The target was the Gnk2-homologous domain of cysteine-rich repeat secretory protein 55 from Arabidopsis thaliana.

Target sequence: TGAGLIYFNVANVTEIDPKKFDNELGALFDKIRSEAVLPKNKGLGKGKTKLTPFVTLNGLVQCTRDLSELDCAQCFATAVGSFMTTCHNKKGCRVLYSSCYVRYEFYPF

Starting nanobody, numbered sequentially along the chain: QVQLQESGGGLVQAGGSLRLSCAVSGITASDAIVYWYRQAPGKQRELVAIIYLDDYPIYADSAKGRFTISRDNTKNTVYLQMDNLKPEDTAVYYCNANVELSNYWGQGTQVTVSS

The predicted pose of the binder on its target:
Amino acid sequence: TGAGLIYFNVANVTEIDPKKFDNELGALFDKIRSEAVLPKNKGLGKGKTKLTPFVTLNGLVQCTRDLSELDCAQCFATAVGSFMTTCHNKKGCRVLYSSCYVRYEFYPF
Amino acid sequence: QVQLQESGGGLVQAGGSLRLSCAVSGITASDAIVYWYRQAPGKQRELVAIIYLDDYPIYADSAKGRFTISRDNTKNTVYLQMDNLKPEDTAVYYCNANVELSNYWGQGTQVTVSS
Repeated sequence: TGAGLIYFNVANVTEIDPKKFDNELGALFDKIRSEAVLPKNKGLGKGKTKLTPFVTLNGLVQCTRDLSELDCAQCFATAVGSFMTTCHNKKGCRVLYSSCYVRYEFYPF
Repeated sequence: QVQLQESGGGLVQAGGSLRLSCAVSGITASDAIVYWYRQAPGKQRELVAIIYLDDYPIYADSAKGRFTISRDNTKNTVYLQMDNLKPEDTAVYYCNANVELSNYWGQGTQVTVSS
């Protein structure tokens, strides 16, 4: 796309069903971006969820501090959309916009 | 199947009020981040309000102080209460839900504010 920079792990998810992965990834990012927009969290949301007893999905969303609440919310919504397109079924993805950053990995970061 | 249906639009005089409803089926509305957008003729669709999972609301500058987004879990419905309406609020209003990285849109409801 022309909207930002996307870096992804070329390895495909094999540890769980792809649809279950999509659901878990989506739920994690719904939660952490809801947290990030609260004023006390200053545009930062972090979290993790276990995909299996041995595999943990780690996620982060972050806006620049000068971005309005509305612009931050829009940036997050757009950026996480790449998880279902360019990054679909990958074991990691980083989406870098000028005003926000979203990332997931199968390892802590 | 997730479906969103807007209602509550219509013609109103400037200074009046309308309450838009976004009825949600196929999912629990409290599990979704719900957006209200609007699109006036010849203009790009613009975000008006958001309600997050913990009911935290965000508003566009044009809506602050006049519009209120809320959720009624007993009716599985998200509302946009619009007060002190102005002619520039005339647009088709759409609700949108993001659920686990999927986007769902309603059909839109027309709001027309006469001077």

All structures and changes in binding described here came from computational prediction, and none was measured at the bench.

The first trial made the substitution Y56P in CDR2 of the starting design, which served as the initial reference, and the modelled interface deteriorated sharply. Y56 had lain against target V37, L38 and P39 and formed a hydrogen bond with target E69. With proline there, the nanobody could not be placed on the target with any confidence. Proline has neither the reach nor the hydroxyl of tyrosine, and it also constrains the backbone, so the failure could have had several causes. The reference kept its tyrosine.

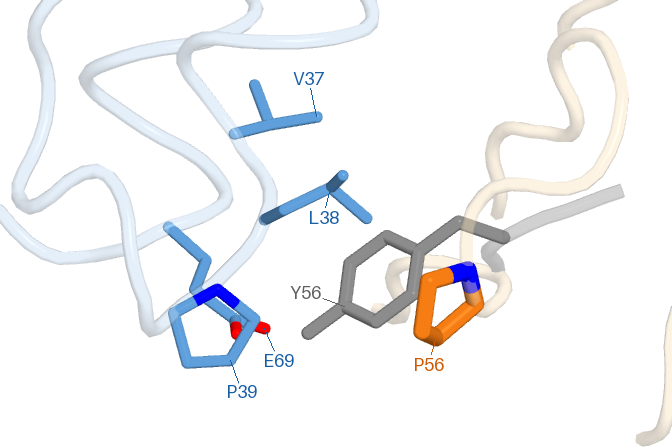
Y56P, with the variant overlaid on the earlier design's pose near target V37, L38, P39 and E69; the old side chain is gray, the new one orange and the target's residues blue. These views use one predicted model apiece and draw its polar contacts as dashes; the text follows the consensus of the predictions, so the two can differ.

Trial 2 introduced I33L in CDR1. The modelled interface deteriorated, and the substitution was dropped. The binder's I33 had rested against both D30 and R33 of the target, whereas leucine kept only the contact with D30. Binder Y52 picked up a contact with target A73, evidently without making up the difference. Since the two side chains are isomers, the result pointed to shape: branching close to the backbone probably let isoleucine fill the space beside the target's arginine better.

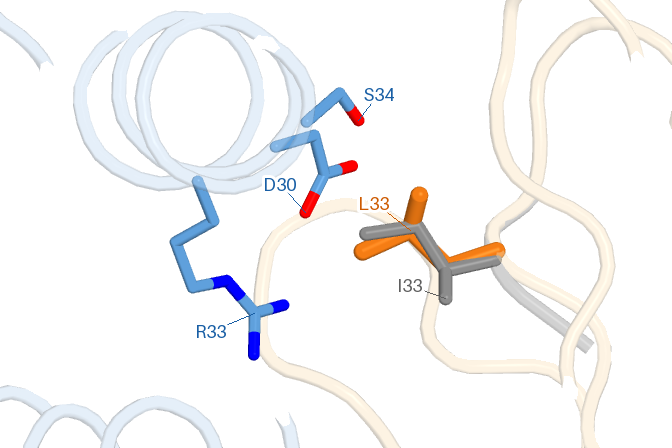
I33L beside target D30, R33 and S34.

With Y35L, also in CDR1, trial 3 left the modelled interface essentially unchanged. Y35 had formed a hydrogen bond with target R33, while leucine made no consistent contact with the target, and binder L101 also lost touch with target L25. The tyrosine's hydrogen bond therefore seemed to contribute little, perhaps because binder N98 also offered that arginine a partner. With nothing gained, the reference stayed as it was.

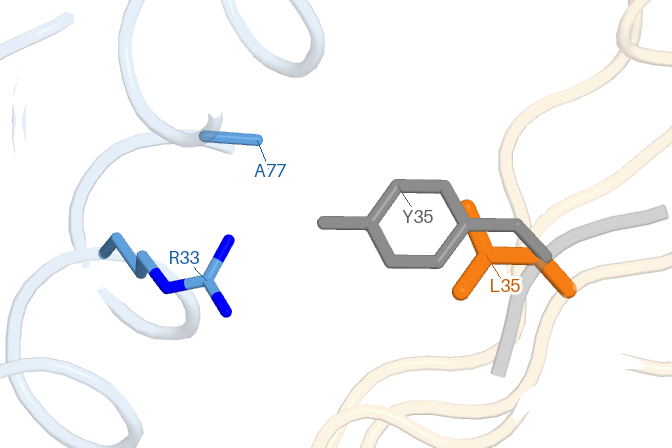
Y35L with target R33 and A77.

Trial 4 tested Y56F, and the modelled interface deteriorated severely. No reliable binding pose emerged, although phenylalanine retains the ring that had covered target V37, L38 and P39. All it lacks is the hydroxyl, which suggested that the hydrogen bond to target E69 helped to anchor the starting design. Without a trustworthy structure of the variant, that remained an inference. Y56 was retained.

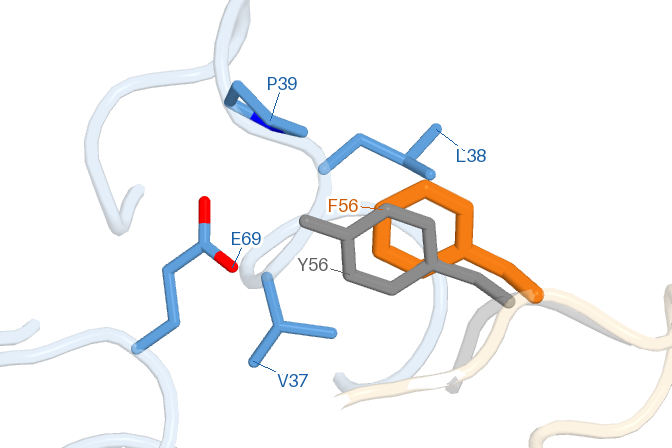
Y56F next to target V37, L38, P39 and E69.

In trial 5, I58R in CDR2 caused a large deterioration of the modelled interface and was discarded. I58 had nestled among target V37, E69 and L70, and the arginine variant found no dependable position on the target. The nearby glutamate might have looked like a salt-bridge partner, but valine and leucine make this a largely hydrophobic site. A long, charged side chain was probably hard to accommodate where a compact aliphatic one had fitted.

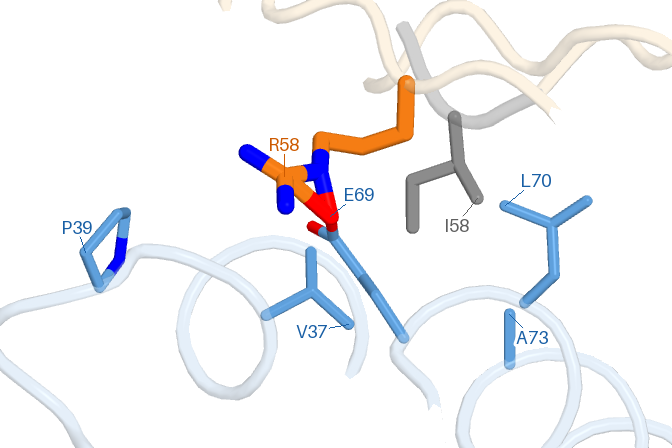
I58R among target V37, P39, E69, L70 and A73.

The substitution in trial 6 was L101D, in CDR3, and the modelled interface deteriorated markedly. L101 had occupied a hydrophobic patch formed by target L25, G26, V80, F83 and M84. With aspartate, the prediction no longer settled on a credible complex. Burying a carboxylate there would mean stripping away its water with little polar compensation, a likely reason for the loss. The starting design remained the reference.

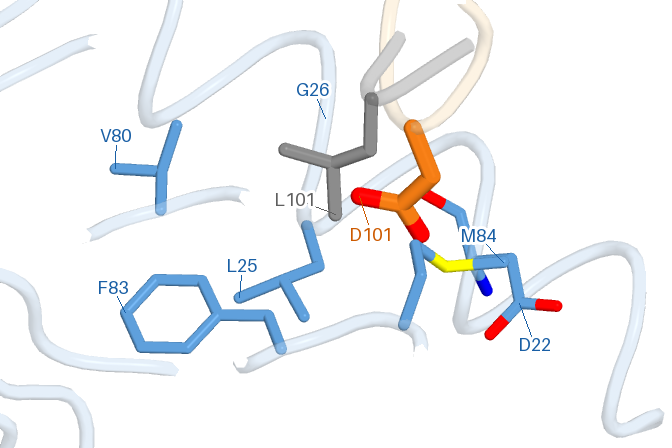
L101D, with the variant overlaid on the earlier design's pose near target D22, L25, G26, V80, F83 and M84.

Trial 7 changed the neighbouring CDR3 residue with E100G, and the modelled interface improved. E100 had lain along target N23, G26 and A27, while its backbone formed a hydrogen bond with target D30. Glycine gave up the contacts along that stretch but preserved the backbone bond. Next door, binder L101 gained a contact with target D22 and lost the one with V80. A plausible explanation was that the glutamate had brought an unfavourable negative charge close to target D30 and D22, and that removing it was worth more than the lost packing. E100G was carried into the new reference.

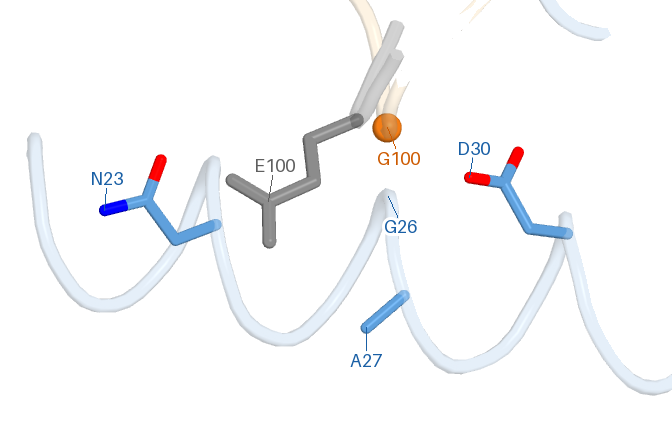
E100G alongside target N23, G26, A27 and D30.

Y52H in CDR2, the subject of trial 8, improved the modelled interface. Histidine touched target S34 and V37 just as tyrosine had. The visible gain lay one residue along, where the backbone of binder L53 formed a new hydrogen bond with target S34. A smaller side chain at position 52 may have allowed the loop to settle closer to the target helix. The reference now carried both E100G and Y52H.

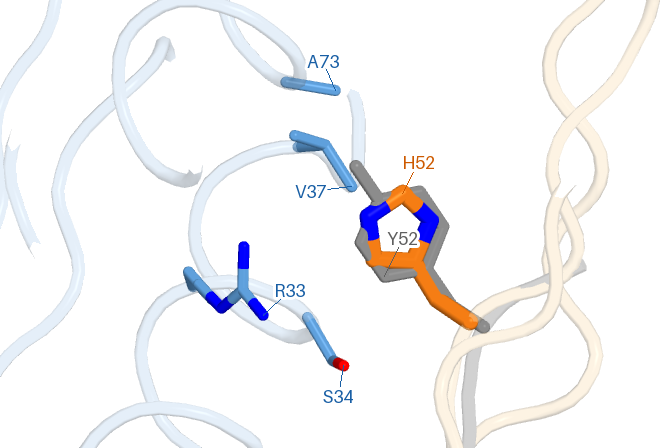
Y52H with target R33, S34, V37 and A73.

Trial 9 placed Y56V on this reference, and the modelled interface deteriorated. Tyrosine had spanned target V37, L38, P39 and E69, with a hydrogen bond to the glutamate, whereas valine reached only L38. Hydrophobicity alone was apparently insufficient at a position that also called for length and a polar tip. This variant did retain a pose, but it was built on a different reference from Y56F, so the comparison could not show that valine suited the site better than phenylalanine. It was not kept.

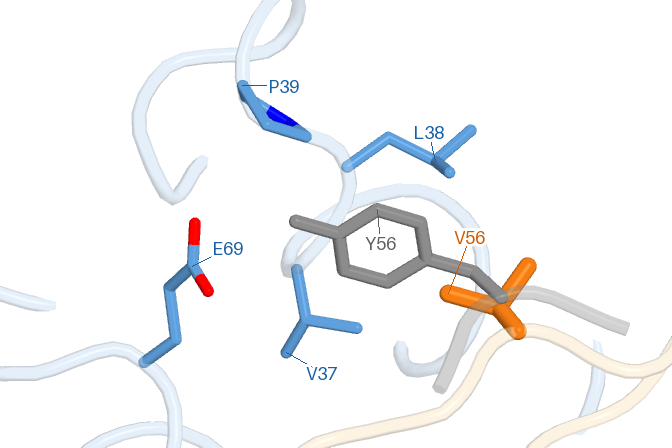
Y56V near target V37, L38, P39 and E69.

In trial 10, the substitution was L101F, and the modelled interface improved. In the reference, L101 had touched target D22, L25, G26, F83 and M84. Phenylalanine kept the contacts with L25, G26, F83 and M84, released D22 and recovered V80. The larger aromatic side chain thus exchanged an acidic neighbour for a hydrophobic one and probably filled the patch more completely. That reading also agreed with the failure of aspartate at the same position. L101F joined E100G and Y52H in the reference.

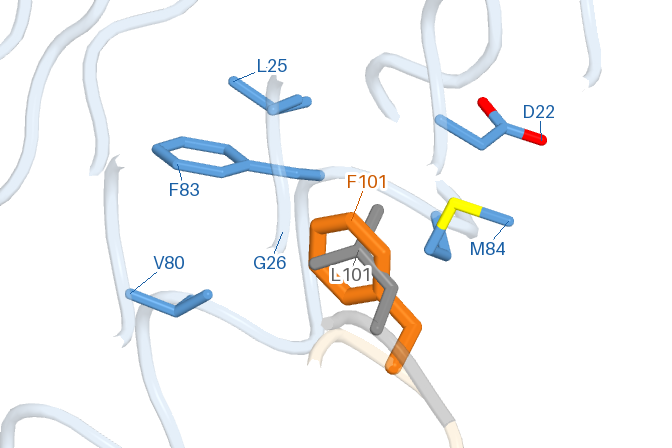
L101F at target D22, L25, G26, V80, F83 and M84.

Trial 11 made L53D in CDR2, after which the modelled interface deteriorated. L53 had leaned on target D30 and S34 and formed a backbone hydrogen bond with S34. Aspartate still hydrogen-bonded to the serine but lost the packing, and binder D54 lost its contact with target L38. The new carboxylate, adjacent to the binder's own D54 and near target D30, may have added electrostatic repulsion to the loss of nonpolar surface. Leucine stayed in the reference.

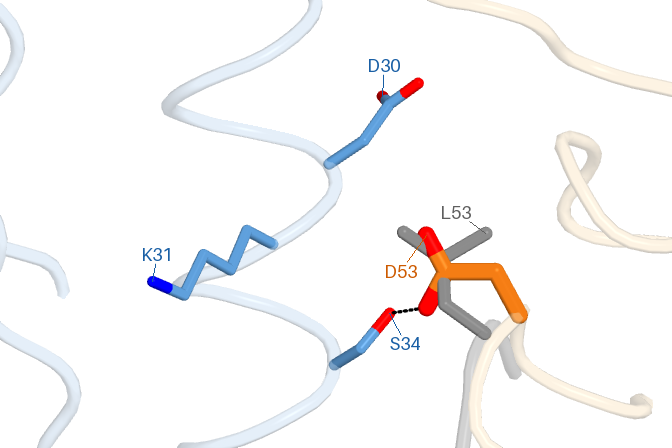
L53D near target D30, K31 and S34.

H52Q, in trial 12, made no appreciable difference to the modelled interface. Glutamine maintained the histidine's contacts with target S34 and V37 and added a hydrogen bond to S34, while binder Y56 lost its contact with target V37. The gain and the loss may have cancelled. Taken with Y52H, this suggested that the position preferred a polar side chain smaller than tyrosine and had no particular need of a ring. The reference kept H52.

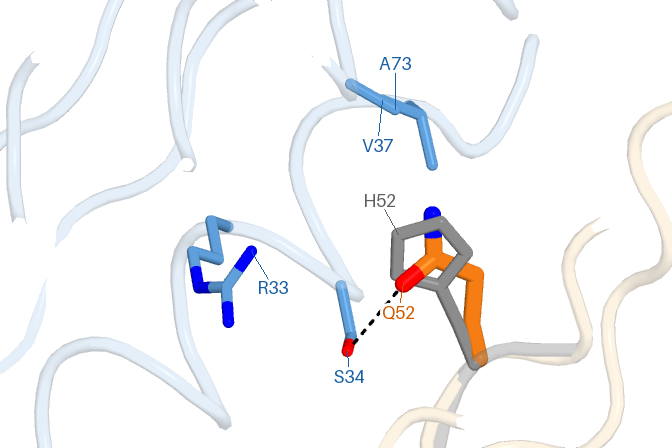
H52Q with target R33, S34, V37 and A73.

Trial 13 examined D31E in CDR1, and the modelled interface held about level. The binder's D31 had only grazed target D30, and glutamate did no more. Adding a methylene while keeping the charge would be expected to matter little at the rim of the interface. The substitution was not adopted.

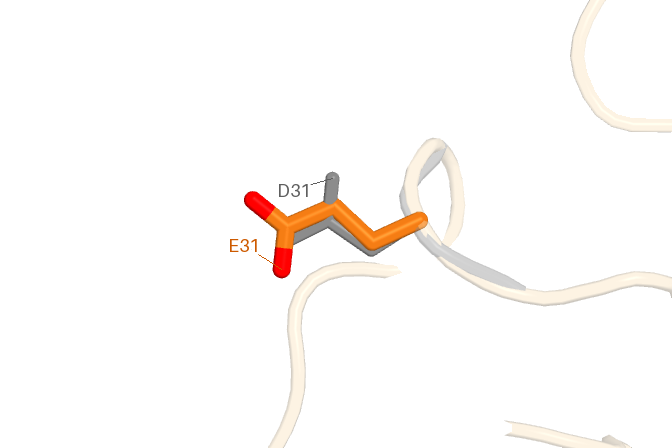
D31E, with no target residue near enough to be drawn.

For trial 14 the substitution was I50F in CDR2, and the modelled interface deteriorated substantially. I50 had been in contact with target L70, and phenylalanine touched both L70 and A73. The losses appeared around it: the binder's framework residue L47 came away from target L70 and Q74, and binder I33 from target R33. The ring seemed too bulky for the available space and probably propped the two surfaces apart, so that a local gain came at the expense of the wider fit. The reference was unaltered.

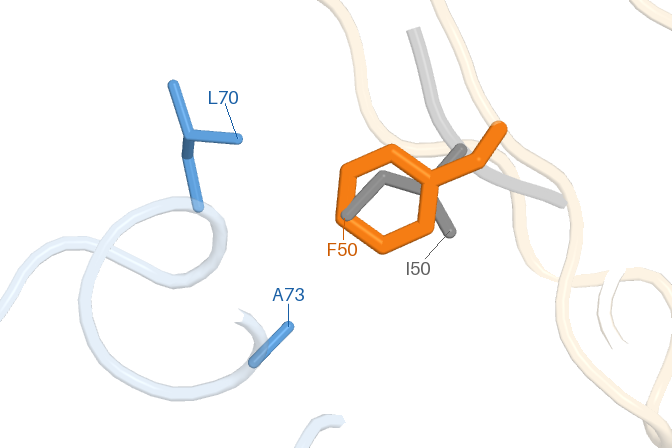
I50F against target L70 and A73.

When trial 15 introduced G100K, the modelled interface neither improved nor deteriorated noticeably. Lysine kept the backbone hydrogen bond to target D30 and restored the contacts with target N23, G26 and A27 that glutamate had once made. A long side chain was evidently tolerated, so the earlier benefit of E100G was more likely due to removing the negative charge than to the small size or flexibility of glycine. The restored contacts brought no clear advantage, and G100 remained.

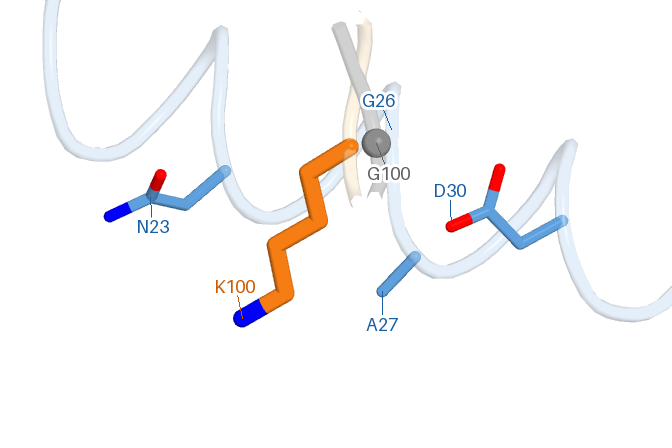
G100K alongside target N23, G26, A27 and D30.

Trial 16 tested Y56S; the modelled interface deteriorated, and the reference was retained. Serine only brushed target L38, losing the tyrosine's contacts with V37, P39 and E69 along with the hydrogen bond. Its hydroxyl presumably sat too close to the backbone to reach the glutamate. Together with proline, phenylalanine and valine, this result suggested that position 56 needed both the ring and the hydroxyl at its far end.

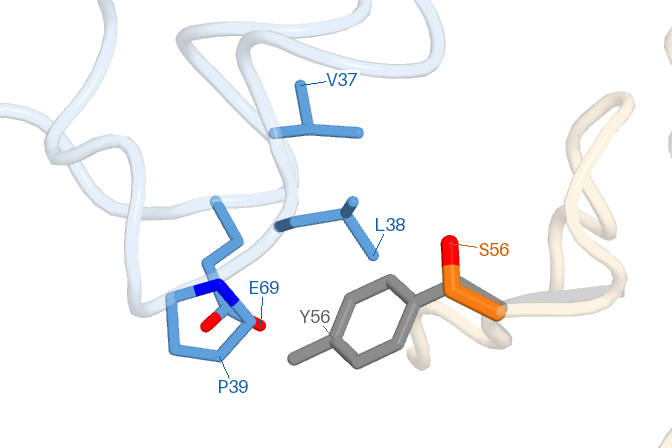
Y56S near target V37, L38, P39 and E69.

The best design overall was the reference established in trial 10, carrying Y52H, E100G and L101F. Its modelled interface was confidently predicted and greatly improved over that of the starting nanobody.

Final sequence: QVQLQESGGGLVQAGGSLRLSCAVSGITASDAIVYWYRQAPGKQRELVAIIHLDDYPIYADSAKGRFTISRDNTKNTVYLQMDNLKPEDTAVYYCNANVGFSNYWGQGTQVTVSS

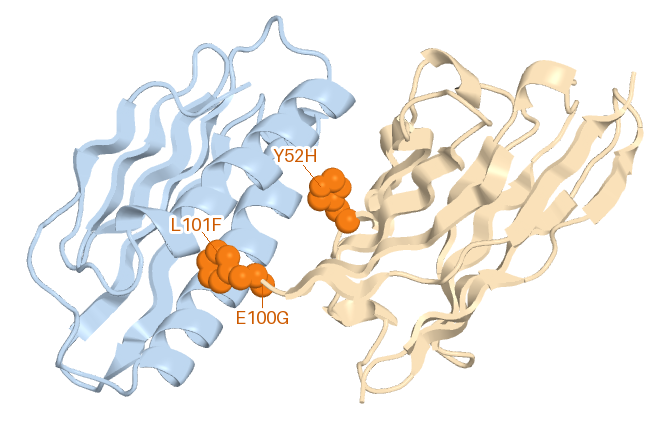
The whole final complex, with the target in pale blue, the binder in pale orange and the side chains that differ from the start as orange spheres.

Across this mostly helical face of the target, the predictions favored a binder anchored at two sites. One was the hydrophobic patch around target L25, V80, F83 and M84, which took a large nonpolar residue at binder position 101, with phenylalanine preferred to leucine. The other was the region of target V37, L38, P39, E69 and L70, where binder Y56 supplied a ring and a hydrogen bond and I58 supplied compact hydrophobic packing. Beside these, binder I50 and L47 met target L70, with isoleucine preferred to the bulkier phenylalanine at position 50.

Along the target helix bearing D30, R33 and S34, the predictions favored isoleucine at binder position 33, a modestly sized polar residue such as histidine or glutamine at 52, leucine at 53, and a non-acidic residue such as glycine or lysine at 100. The backbones of binder residues 53 and 100 provided hydrogen bonds to target S34 and D30 respectively, and binder N98 bonded to target R33. Binder positions 31 and 35 tolerated the substitutions tried. The predictions weighed against charged side chains at binder positions 58 and 101, acidic ones at 53 and 100 near target D30, an aromatic ring at 50, and every tested replacement for Y56.